Mutations in a minibinder against RuvC

The target is the crossover junction endodeoxyribonuclease RuvC from Bacteria candidate phyla.

Target sequence: MRVLGIDPGTERTGYGIIETLTGQGCSSYKMIDYGCIVTSRELSLAQRLIIIRQNLTAIISQYHPDTASVEEIFFSKNMKTAISVSHARGVILLTMAEAGINVFEYTPLQVKSTVCGDGHASKVQIQKVVKLLLSLDHVPKPDDAADGLAIAICHIQTDKIRKLTDIHRK

Starting binder: HRKFTERNQLQFYLFFTVLEVLSERYDNKEVKDLYAEYQDFYGKIRRNGLFVSYDEYRDLSNRYLRLIQKLIDQ

All structures here, and all gains, losses and neutral effects, are computed rather than measured.

Problem 1. How does I68Y, in the binder's helix 3, affect recognition of the target?

Solution. Predicted recognition suffers. Neither version can be placed reliably on the target, so contacts cannot explain why. The reference, meaning the best design so far and the basis of each step, remains the starting binder.

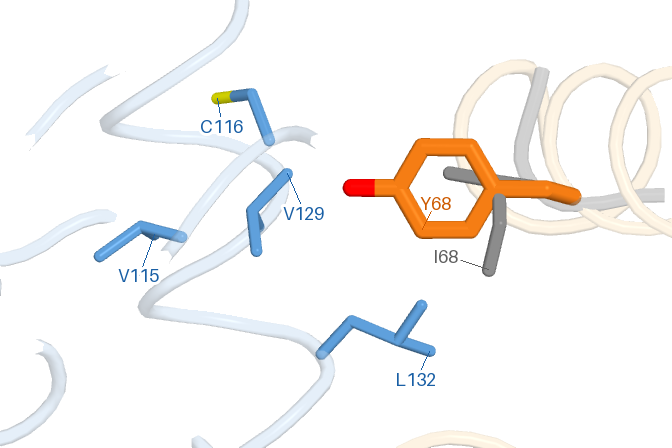
I68Y with target Val115, Cys116, Val129 and Leu132; close-ups show the old side chain gray, the new one orange and target residues blue. Throughout, dashed lines are the polar contacts of just the one model drawn; the description keeps to bonds found in a majority of the models.

Problem 2. Does T17V, in helix 1, help or harm binding?

Solution. It helps predicted binding. The binder's placement is uncertain with Thr17, whereas Val17 rests against target Lys160. Replacing a hydroxyl with a methyl probably suits the hydrocarbon stretch of that lysine. The mutation is kept.

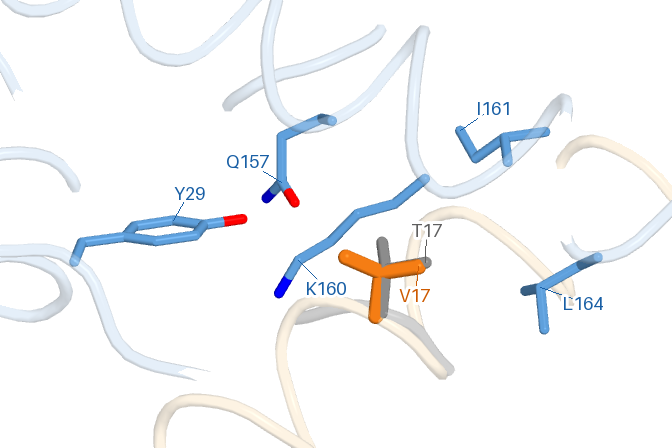
T17V with target Tyr29, Gln157, Lys160, Ile161 and Leu164.

Problem 3. Which way does affinity move with Y13S, in helix 1?

Solution. Downward, by prediction. Binder Tyr13 lies against target Ile161 and Leu164; with serine, no dependable arrangement emerges. A small polar residue probably covers this hydrophobic patch poorly. Tyr13 stays.

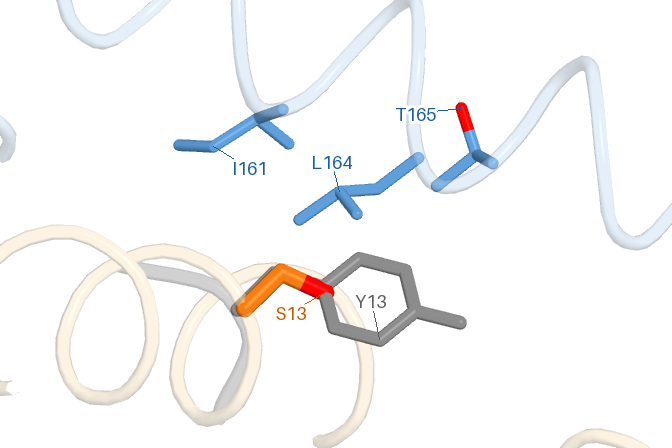
Y13S with target Ile161, Leu164 and Thr165.

Problem 4. Does E24S, in helix 1, damage the interface?

Solution. No, binding is expected to benefit. Binder Glu24 touches target Cys26 and Ser27 and hydrogen-bonds to the latter's backbone. Serine keeps only the bond, suggesting that a short, uncharged side chain suffices. E24S joins the reference.

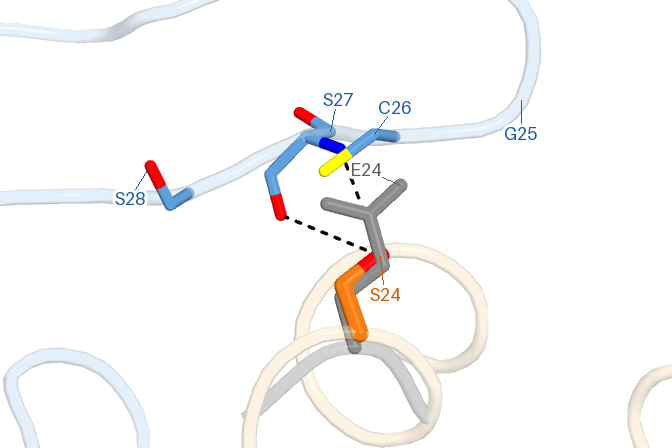
E24S with target Gly25, Cys26, Ser27 and Ser28.

Problem 5. Relative to the reference, does I72M, in helix 3, make a tighter or looser binder?

Solution. Looser, as modelled. Binder Ile72 meets target Lys128, Val129 and Leu132. Methionine loses Leu132, although binder Val21 gains target Leu133. Branched isoleucine may fit this surface better than a flexible chain, and it stays.

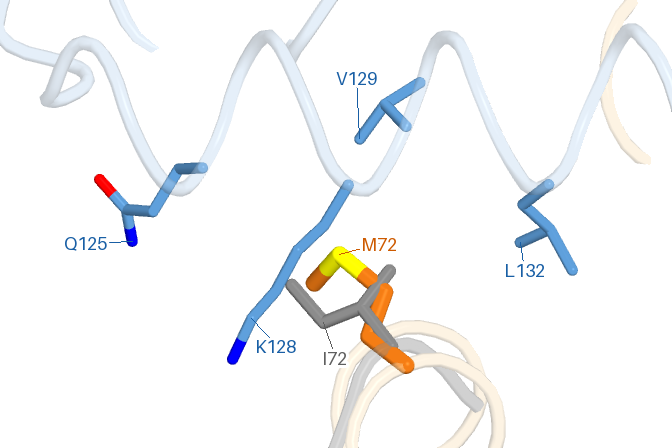
I72M with target Gln125, Lys128, Val129 and Leu132.

Problem 6. What does R46L, in helix 2, do to recognition?

Solution. Predicted recognition looks essentially the same. Binder Arg46 grazes target Ile167 and His168, and leucine brushes only His168, so the position seems peripheral. Binder Phe15 picks up target Gly117 without evident benefit. The reference stands.

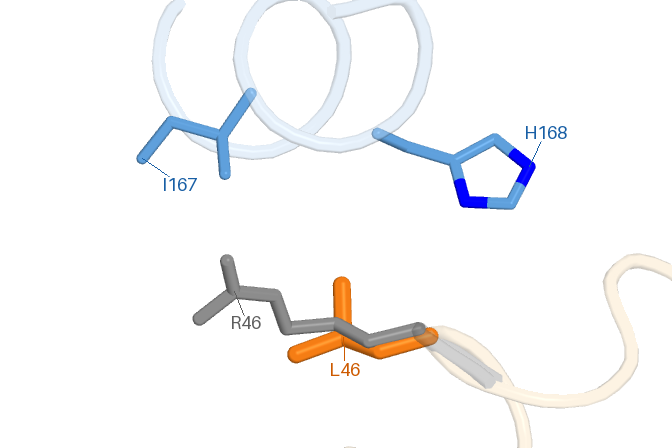
R46L with target Ile167 and His168.

Problem 7. Put plainly, does V21M, in helix 1, help or harm binding?

Solution. It greatly harms predicted binding. Binder Val21 sits against target Tyr29, while the methionine variant has no reliable placement. The longer side chain may not fit the available space. Val21 stays.

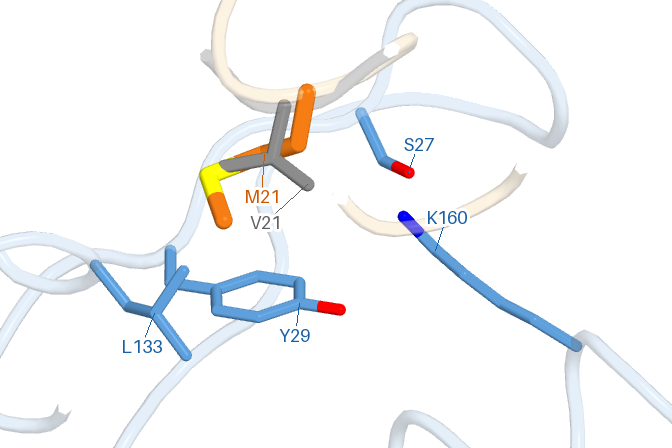
V21M with target Ser27, Tyr29, Leu133 and Lys160.

Problem 8. In which direction does L14Q, in helix 1, move affinity?

Solution. Sharply upward, by prediction. Binder Leu14 contacts target Thr114, Gln157 and Ile161, and glutamine retains Thr114 and Ile161. Meanwhile, binder Val17 gains target Gln157 and Ile161, and binder Phe15 gains target Gly117. An amide may suit these partly polar surroundings and let the helix settle better, though no hydrogen bond from it appears. L14Q is carried forward.

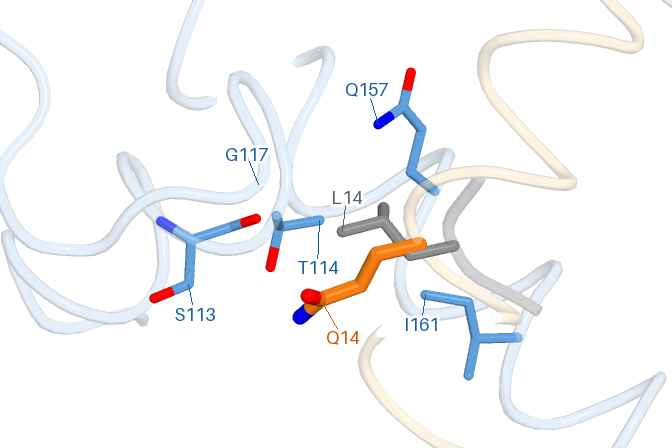
L14Q with target Ser113, Thr114, Gly117, Gln157 and Ile161.

Problem 9. Is Y42L, in helix 2, damaging to the interface?

Solution. No, binding is expected to hold. Binder Tyr42 reaches target Leu164, while leucine finds no lasting partner. Binder Ser24 also loses its hydrogen bond to target Ser27, so both interactions seem dispensable. The reference keeps Tyr42.

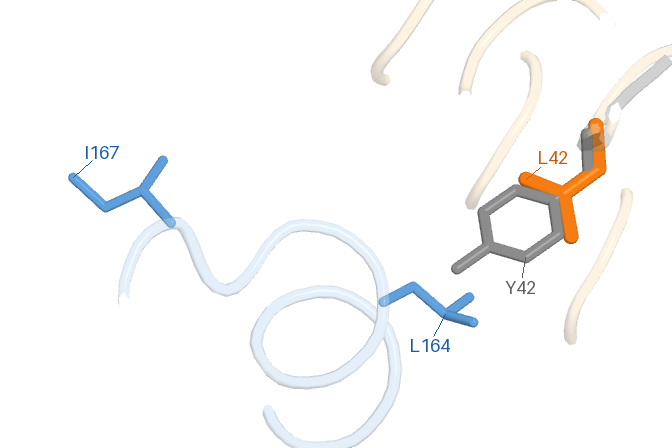
Y42L with target Leu164 and Ile167.

Problem 10. Is the binder tighter or looser with N62K, in helix 3?

Solution. Neither; computed affinity roughly matches the reference. Neither asparagine nor lysine consistently touches the target, which probably explains why the added charge matters little. The mutation is dropped.

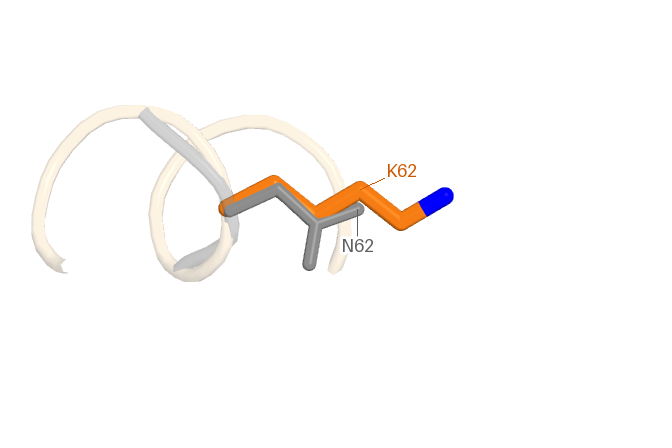
N62K, with no target residue near enough to draw.

Problem 11. How does recognition respond to R46F, in helix 2?

Solution. It looks essentially unchanged in the prediction. Phenylalanine gives up binder Arg46's glancing contacts with target Ile167 and His168 and forms no stable replacement. As with leucine, little appears to depend on this position. Arg46 stays.

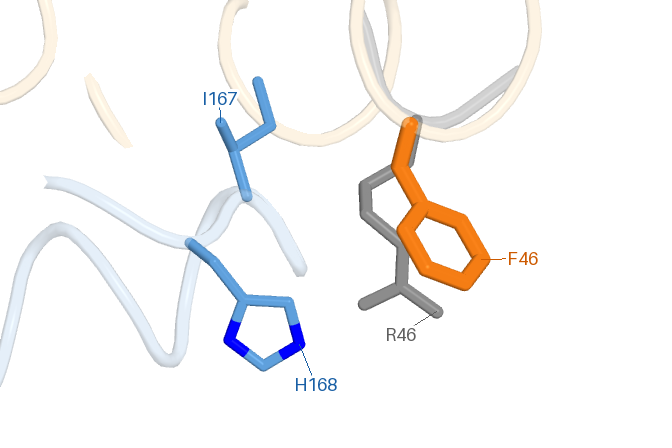
R46F with target Ile167 and His168.

Problem 12. Is E20I, in helix 1, helpful or harmful to binding?

Solution. Neither, really, as modelled. Binder Glu20 contacts target Gly25, hydrogen-bonds to target Ser27 and forms a salt bridge with target Lys160. Isoleucine merely skims target Ser27 and Leu164. The polar interactions may only just repay the cost of shedding water. Glu20 stays.

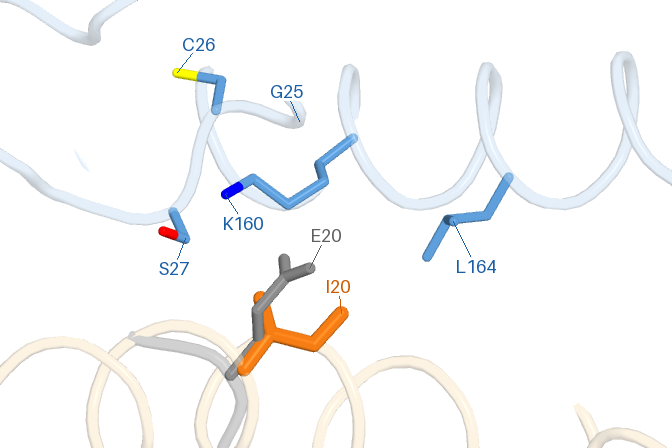
E20I with target Gly25, Ser27, Lys160 and Leu164.

Problem 13. Where does affinity go with V21F, in helix 1?

Solution. Steeply downward, by prediction. Binder Val21 now touches target Tyr29 and Leu133. Phenylalanine keeps these and adds target Ser27 and Ser28, but binder Glu20 no longer rests against Ser27. Together with V21M, this suggests crowding: a larger residue can touch more yet fit worse. Val21 stays.

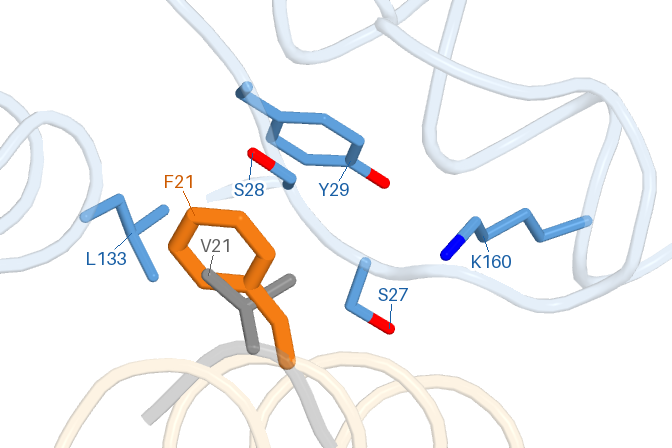
V21F with target Ser27, Ser28, Tyr29 and Leu133.

Problem 14. Does I72M damage the interface now that the reference carries L14Q?

Solution. Yes, binding is again expected to suffer. Binder Ile72 contacts target Lys128 and Val129, and methionine keeps only Lys128. Binder Ser24 and Arg25 lose hydrogen bonds to target Ser27 and Ser135, respectively, and binder Tyr26 no longer leans on target Leu132. A poorer fit in helix 3 may unsettle the wider interface. Ile72 stays.

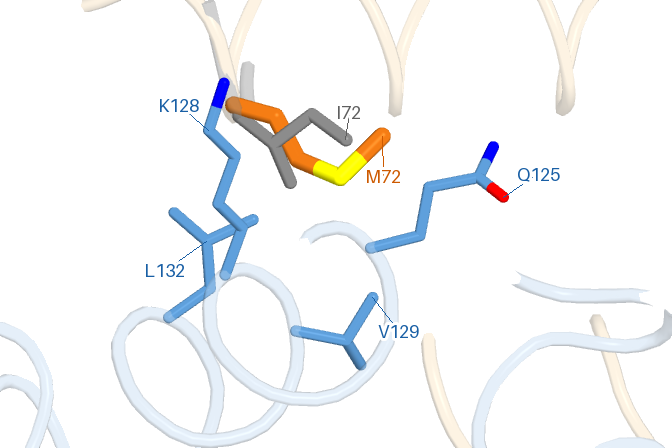
I72M with target Gln125, Lys128, Val129 and Leu132.

Problem 15. Compared with the reference, does Y13V, in helix 1, tighten or loosen binding?

Solution. It loosens predicted binding. Valine preserves tyrosine's contacts with target Ile161 and Leu164 and adds Thr165. However, binder Gln14 loses target Thr114, and binder Glu20 no longer rests against target Ser27. Since serine also fares worse, the large ring may help seat the helix. Tyr13 stays.

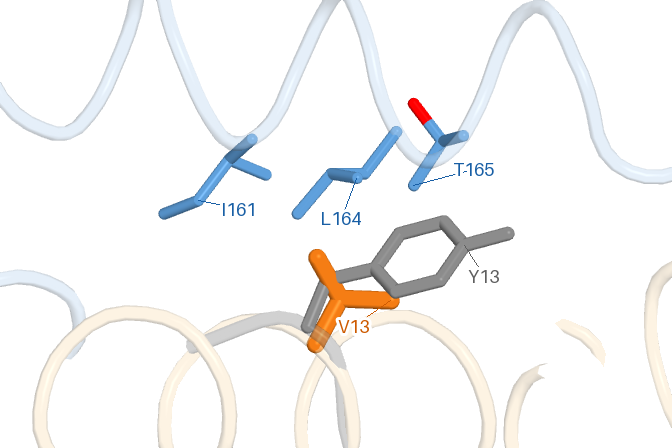
Y13V with target Ile161, Leu164 and Thr165.

Problem 16. What effect does F15Q, in helix 1, have on recognition?

Solution. Predicted recognition improves. Binder Phe15 lies against target Gly117; glutamine keeps that contact and hydrogen-bonds to its backbone. Glycine leaves its backbone accessible, which probably favors an amide partner. Binder Gln14 also gains target Ser113, while binder Arg25 shifts its packing from target Ser135 to Leu134 and bonds to that leucine's backbone. The mutation is kept.

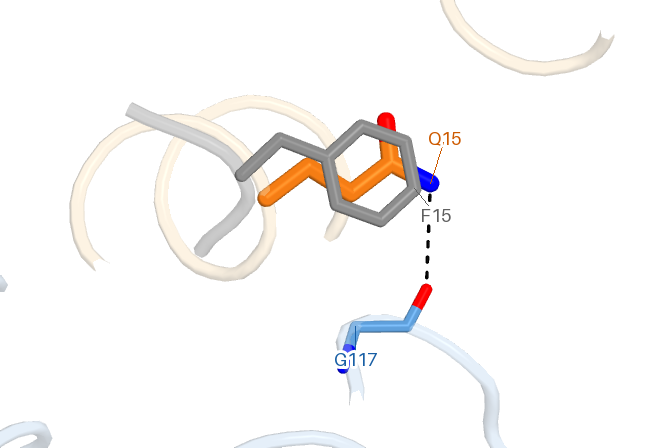
F15Q with target Gly117.

The best design of the series carries L14Q, F15Q, T17V and E24S. Its predicted binding is far better than the starting binder's, and its interface is modelled with confidence.

Final binder: HRKFTERNQLQFYQQFVVLEVLSSRYDNKEVKDLYAEYQDFYGKIRRNGLFVSYDEYRDLSNRYLRLIQKLIDQ

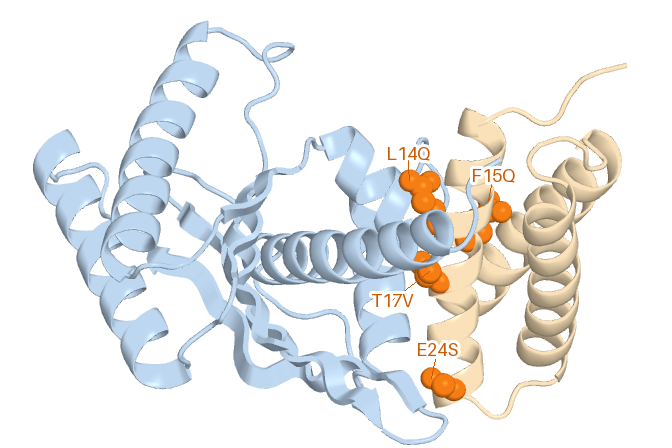
The final complex, with the target pale blue, the binder pale orange and side chains that differ from the start as orange spheres.

Against this target, the predictions favor an interface carried largely by binder helix 1: a large aromatic at 13 beside target Ile161, valine at 17 against target Lys160, and a compact hydrophobic residue at 21 beside target Tyr29 and Leu133. They prefer neutral polar side chains nearby: glutamine at 14 by target Thr114, glutamine at 15 for the backbone of target Gly117, and serine at 24. In helix 3, they favor isoleucine at 72 against target Lys128 and Val129.

Binder Arg25 and Tyr26 also hydrogen-bond to the target's Leu132 to Ser135 stretch, and binder Tyr64 and Gln69 to target Cys116 and Gln125, though no step tests them. Binder positions 20, 42, 46 and 62 tolerate the mutations tried. The predictions argue against small residues at 13, tyrosine at 68, methionine at 72 and, most strongly, extra bulk at 21.